Interviewer: What is the target?

Designer: Phosphopantetheine adenylyltransferase from Erysipelotrichaceae, an enzyme of coenzyme A biosynthesis.

Interviewer: The target sequence is: MTRAAFCGSFDPVTVGHIDLIKRAAPLFEEVIVFVSVNSSKSEAWSAATRKRWIEEAVCGLNNVRVEIQNGLSVDACKQAGARVLLRGIRPEDSAYEANMAYVNSQIDPSIETLCLFASAGMEHISSSNVREMLRYHVSIEGLVPDCVLKDLQPDFYHGEISL

The starting design, a 68-residue minibinder, is: RKFTEPEEIEGAIILARYIRDMKNMGGDTSEVRALLAALLNGEEDLEESLREAEEEYEEVKREYRRRQ

Where does it sit?

Designer: Against the target's helical stretch from Asp93 to Ile107, and loops around Asn38 and Leu72. All structures and binding changes here are computed predictions, not observations.

Interviewer: The first trial changes the binder's Asn41→Gln. What happens?

Designer: Predicted affinity decreases. Asn41, in helix 2, rests against target Asn38 and makes a backbone hydrogen bond with target Lys41. Glutamine's longer reach may fit poorly here, but the variant has no reliable pose to confirm that.

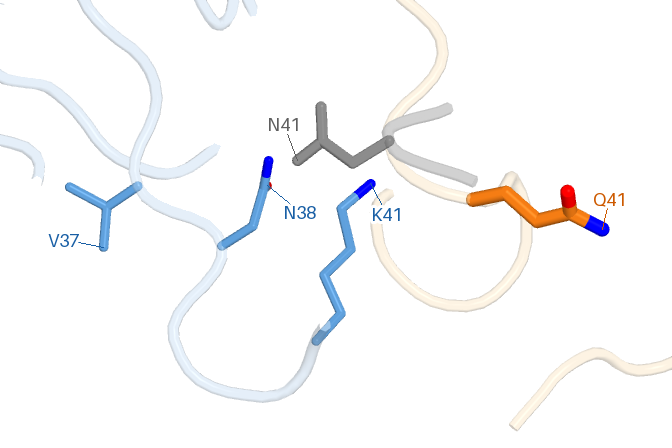
Asn41→Gln near target Val37, Asn38 and Lys41, with the old side chain gray, the new one orange and target residues blue. Dashes in these pictures mark polar contacts in a single prediction; the discussion ignores those that don't recur across predictions.

Interviewer: What about Leu36→Lys + Glu43→Leu?

Designer: Predicted affinity decreases sharply. Leu36 touches target Leu72 and Ile107, while loop residue Glu43 hydrogen-bonds to target Ser40. The placement becomes uncertain; putting charge among greasy groups and removing a polar partner could both hurt.

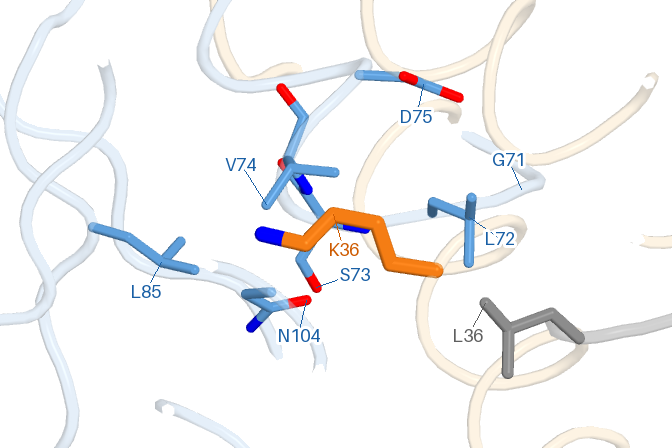
Leu36→Lys near target Leu72, Val74 and Asp75.

Interviewer: And Ile19→Phe + Arg20→Asn + Asn41→Thr?

Designer: This decreases predicted affinity, leaving no dependable pose. In helix 1, Ile19 grazes target Leu72 and Ile107, and Arg20 hydrogen-bonds to target Gln106. Asparagine may be too short for that bond, though the other changes could matter equally.

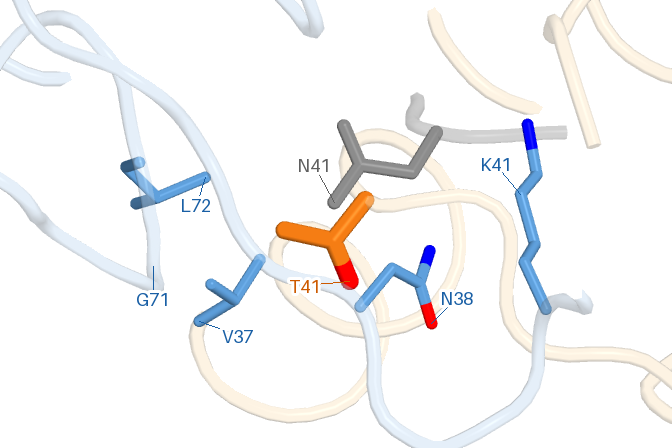
Asn41→Thr near target Val37, Asn38 and Lys41.

Interviewer: How does Ile9→Thr + Glu43→Tyr fare?

Designer: Predicted affinity decreases. Ile9, in helix 1, lies against target Asn99, and threonine offers less nonpolar surface. Tyrosine replaces the carboxylate that bonds to target Ser40. With the pose unresolved, either explanation is tentative.

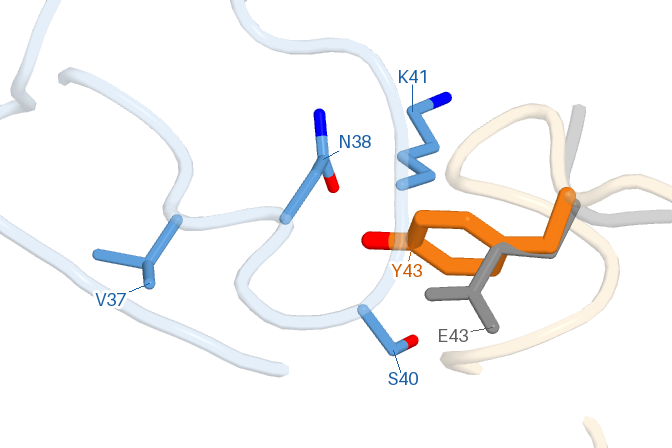
Glu43→Tyr near target Asn38, Ser40 and Lys41.

Interviewer: Take Lys2→Gly + Arg33→Ile + Leu36→Ile.

Designer: The result is a decrease in predicted affinity. Lys2, in the opening loop, forms a salt bridge with target Asp93; Arg33, in helix 2, forms one with Asp75. Neither replacement can pair charges, and isoleucine reshapes the side chain facing target Leu72. No clear pose emerges.

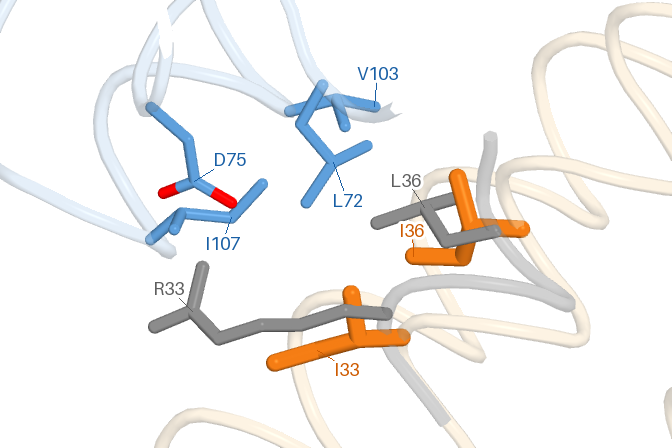
Arg33→Ile + Leu36→Ile near target Leu72, Asp75 and Ile107.

Interviewer: What does Ala37→Trp do?

Designer: Predicted affinity stays about level. Alanine touches target Gly71, and tryptophan also reaches Asn38 and Leu72. This helix 2 position apparently has room, but extra contact brings no clear benefit, so the starting design remains the running best.

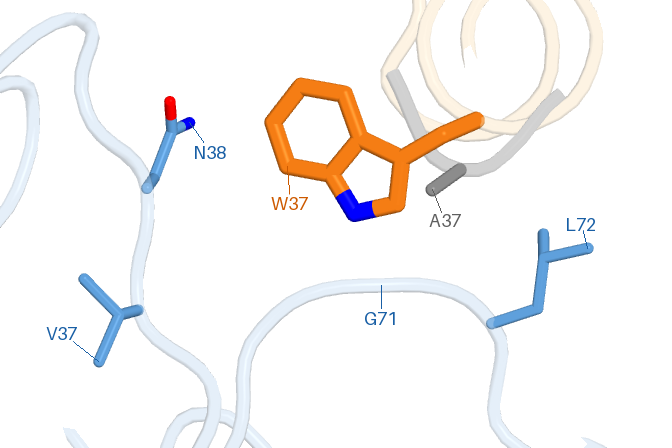
Ala37→Trp near target Asn38, Gly71 and Leu72.

Interviewer: And Ala16→Lys + Arg33→Tyr?

Designer: There is a large decrease in predicted affinity, and the binder cannot be placed reliably. Ala16, in helix 1, nestles against target Ile107, where a long, charged lysine may not fit. Tyrosine also gives up the salt bridge to target Asp75.

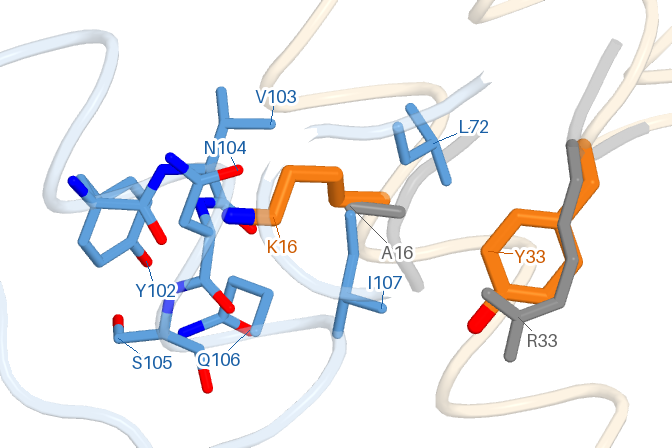
Ala16→Lys + Arg33→Tyr near target Leu72, Val103 and Ile107.

Interviewer: What about Asn41→Tyr alone?

Designer: Predicted affinity decreases. The pose is doubtful, but like glutamine, tyrosine is larger than asparagine and may disturb the fit beside target Asn38.

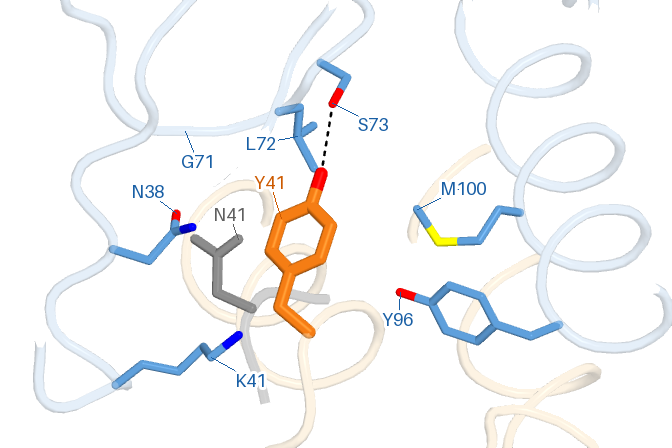
Asn41→Tyr near target Asn38, Lys41 and Leu72.

Interviewer: How about Ile19→Leu + Leu36→Phe + Asn41→Asp?

Designer: Together they decrease predicted affinity greatly. Phenylalanine might crowd target Leu72 and Ile107, which both leucine changes border, while aspartate brings charge beside Asn38. Lacking a trustworthy pose, I cannot single out one cause.

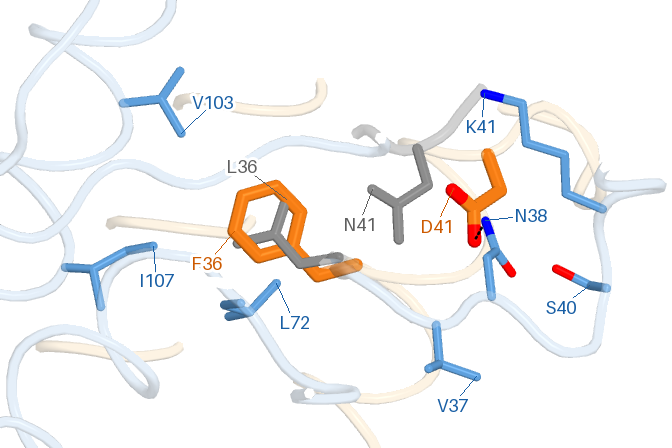
Leu36→Phe + Asn41→Asp near target Asn38, Leu72 and Ile107.

Interviewer: And Arg17→Gln + Ile19→Met + Asn41→Gly?

Designer: Predicted affinity decreases steeply, with no settled pose. Arg17, in helix 1, hydrogen-bonds to target Tyr102, which glutamine could in principle also do. Methionine adds flexibility, while glycine removes the side chain against target Asn38 and may loosen helix 2. Their contributions cannot be separated.

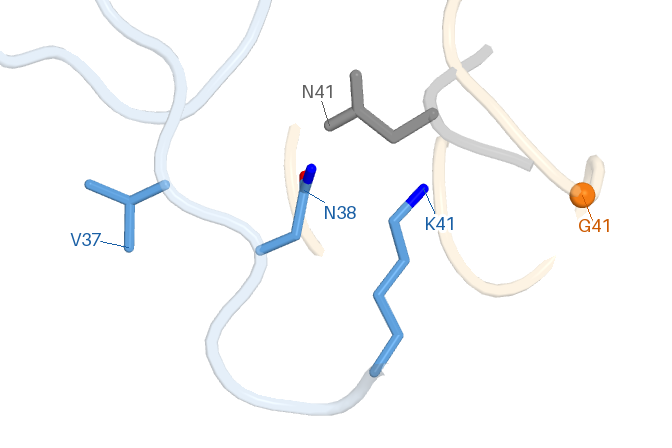
Asn41→Gly near target Val37, Asn38 and Lys41.

Interviewer: What follows from Glu5→Arg + Lys23→Gln?

Designer: Predicted affinity increases, making this the running best. Both sit in helix 1. Position 5 has no steady target contact before or after, and position 23 still only brushes target Ile107. Ile19 settles against Ile107, while Leu36 loses it and Ala37 loses Gly71. These contacts don't clearly explain the gain.

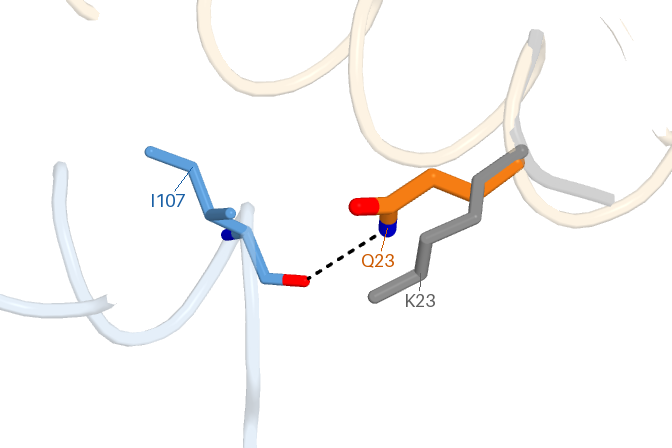
Lys23→Gln near target Ile107.

Interviewer: On that design, what about Lys2→Arg + Leu40→Glu?

Designer: Predicted affinity is essentially unchanged, so neither change is kept. Position 2 loses its salt bridge to target Asp93. In helix 2, Leu40's contact with target Met100 gives way to glutamate hydrogen bonds with Ser73, both side chain and backbone. Gains and losses may cancel.

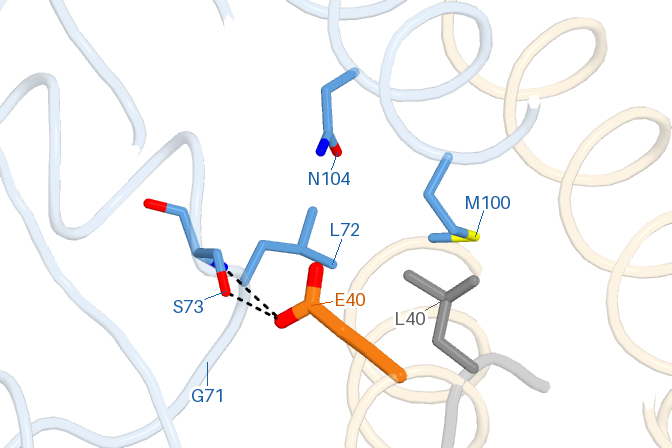
Leu40→Glu near target Ser73 and Met100.

Interviewer: And Arg17→Asp?

Designer: Predicted affinity increases greatly, and this becomes the running best. Arginine here hydrogen-bonds to target Tyr102 and Gln106; aspartate lets go of Gln106 but bonds to Tyr102 and lies against it. A carboxylate is a good acceptor for a tyrosine hydroxyl.

Elsewhere, binder Arg5, Glu8 and Ile9 engage target Tyr96, while Lys2 and Phe3 lose contacts. The shorter side chain may let helix 1 seat better.

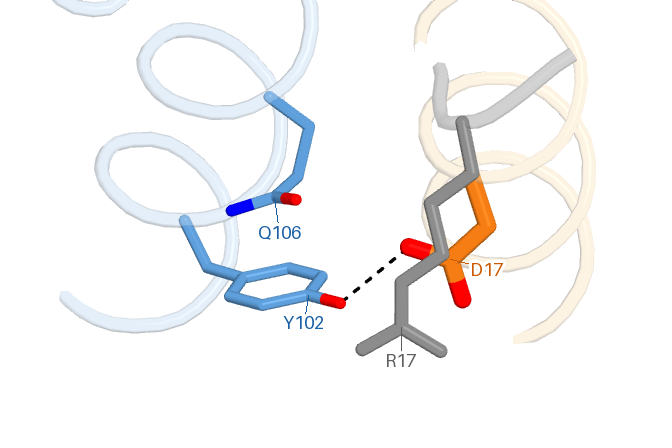
Arg17→Asp near target Tyr102 and Gln106.

Interviewer: What about Arg5→Glu + Leu40→Ala?

Designer: Predicted affinity decreases. Glutamate still touches target Tyr96 as arginine does, but alanine no longer reaches Met100. Losing that nonpolar contact is a plausible cause, although the charge reversal may contribute.

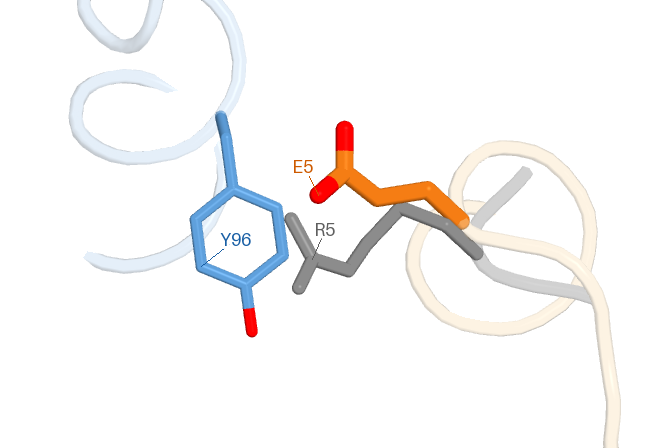
Arg5→Glu near target Tyr96.

Interviewer: And Ala16→Leu + Ala37→Leu + Leu40→Ile?

Designer: A large decrease in predicted affinity follows, without a credible pose. Ala16 now sits against target Val103 and Gln106, Ala37 against Gly71 and Leu72, and Leu40 against Met100. Since position 37 earlier tolerates tryptophan, I suspect crowding at 16, though isoleucine's shape could also matter.

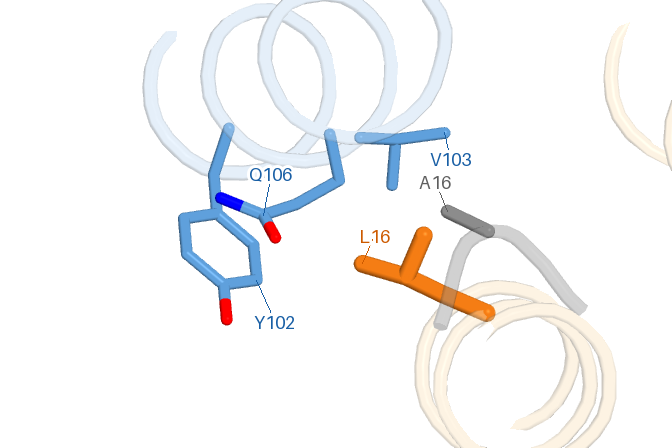
Ala16→Leu near target Tyr102, Val103 and Gln106.

Interviewer: What happens with Ala37→Asn + Asn41→Gln + Tyr64→Lys?

Designer: Predicted affinity increases, giving a new running best. Asn37 keeps alanine's contacts with target Gly71 and Leu72. Position 41 trades a backbone hydrogen bond with target Asn38 for one to Val37's backbone, and rests on Asn38. Position 64, in helix 3, has no steady target contact either way.

Asn41→Gln alone lowers predicted affinity in the starting design, so its effect may depend on context, or the other changes may outweigh it.

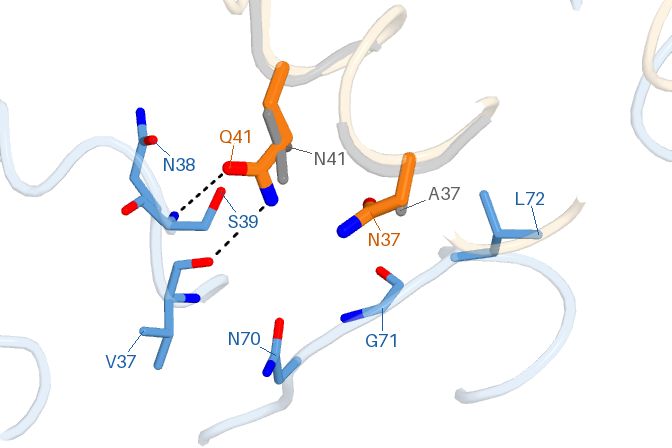
Asn41→Gln + Ala37→Asn near target Val37, Asn38, Gly71 and Leu72.

Interviewer: Which design is best overall?

Designer: That one, with a confidently modelled interface and far higher predicted affinity than the start. It carries Glu5→Arg + Arg17→Asp + Lys23→Gln + Ala37→Asn + Asn41→Gln + Tyr64→Lys.

Its sequence is: RKFTRPEEIEGAIILADYIRDMQNMGGDTSEVRALLNALLQGEEDLEESLREAEEEYEEVKREKRRRQ

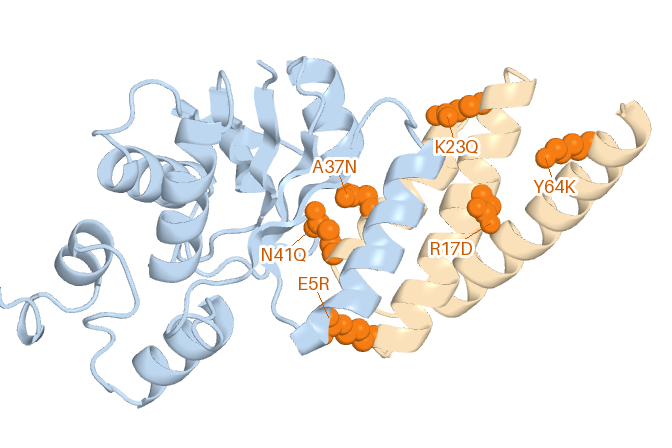
The final complex, with the target pale blue, the binder pale orange and side chains that differ from the start as orange spheres.

Interviewer: So what does this target want from a binder?

Designer: The predictions favor a nonpolar middle: binder Ile9 against target Tyr96 and Asn99, Ile13 against Tyr102, small Ala16 against Val103, Ile19 against Ile107, Leu36 against Leu72, and Leu40 against Met100.

Around it they favor matched polar groups, most clearly Asp17 for target Tyr102. Binder Arg5 and Arg33 pair with target Asp93 and Asp75, Glu8 and Arg20 hydrogen-bond to Tyr96 and Gln106, and Gln23 and Gln41 reach the target's backbone.

Position 37 accepts varied sizes, while 41 is sensitive. The predictions argue against enlarging Ala16, replacing Leu36, removing Arg33's charge or shrinking Leu40 to alanine, although each of those warnings comes from combined changes.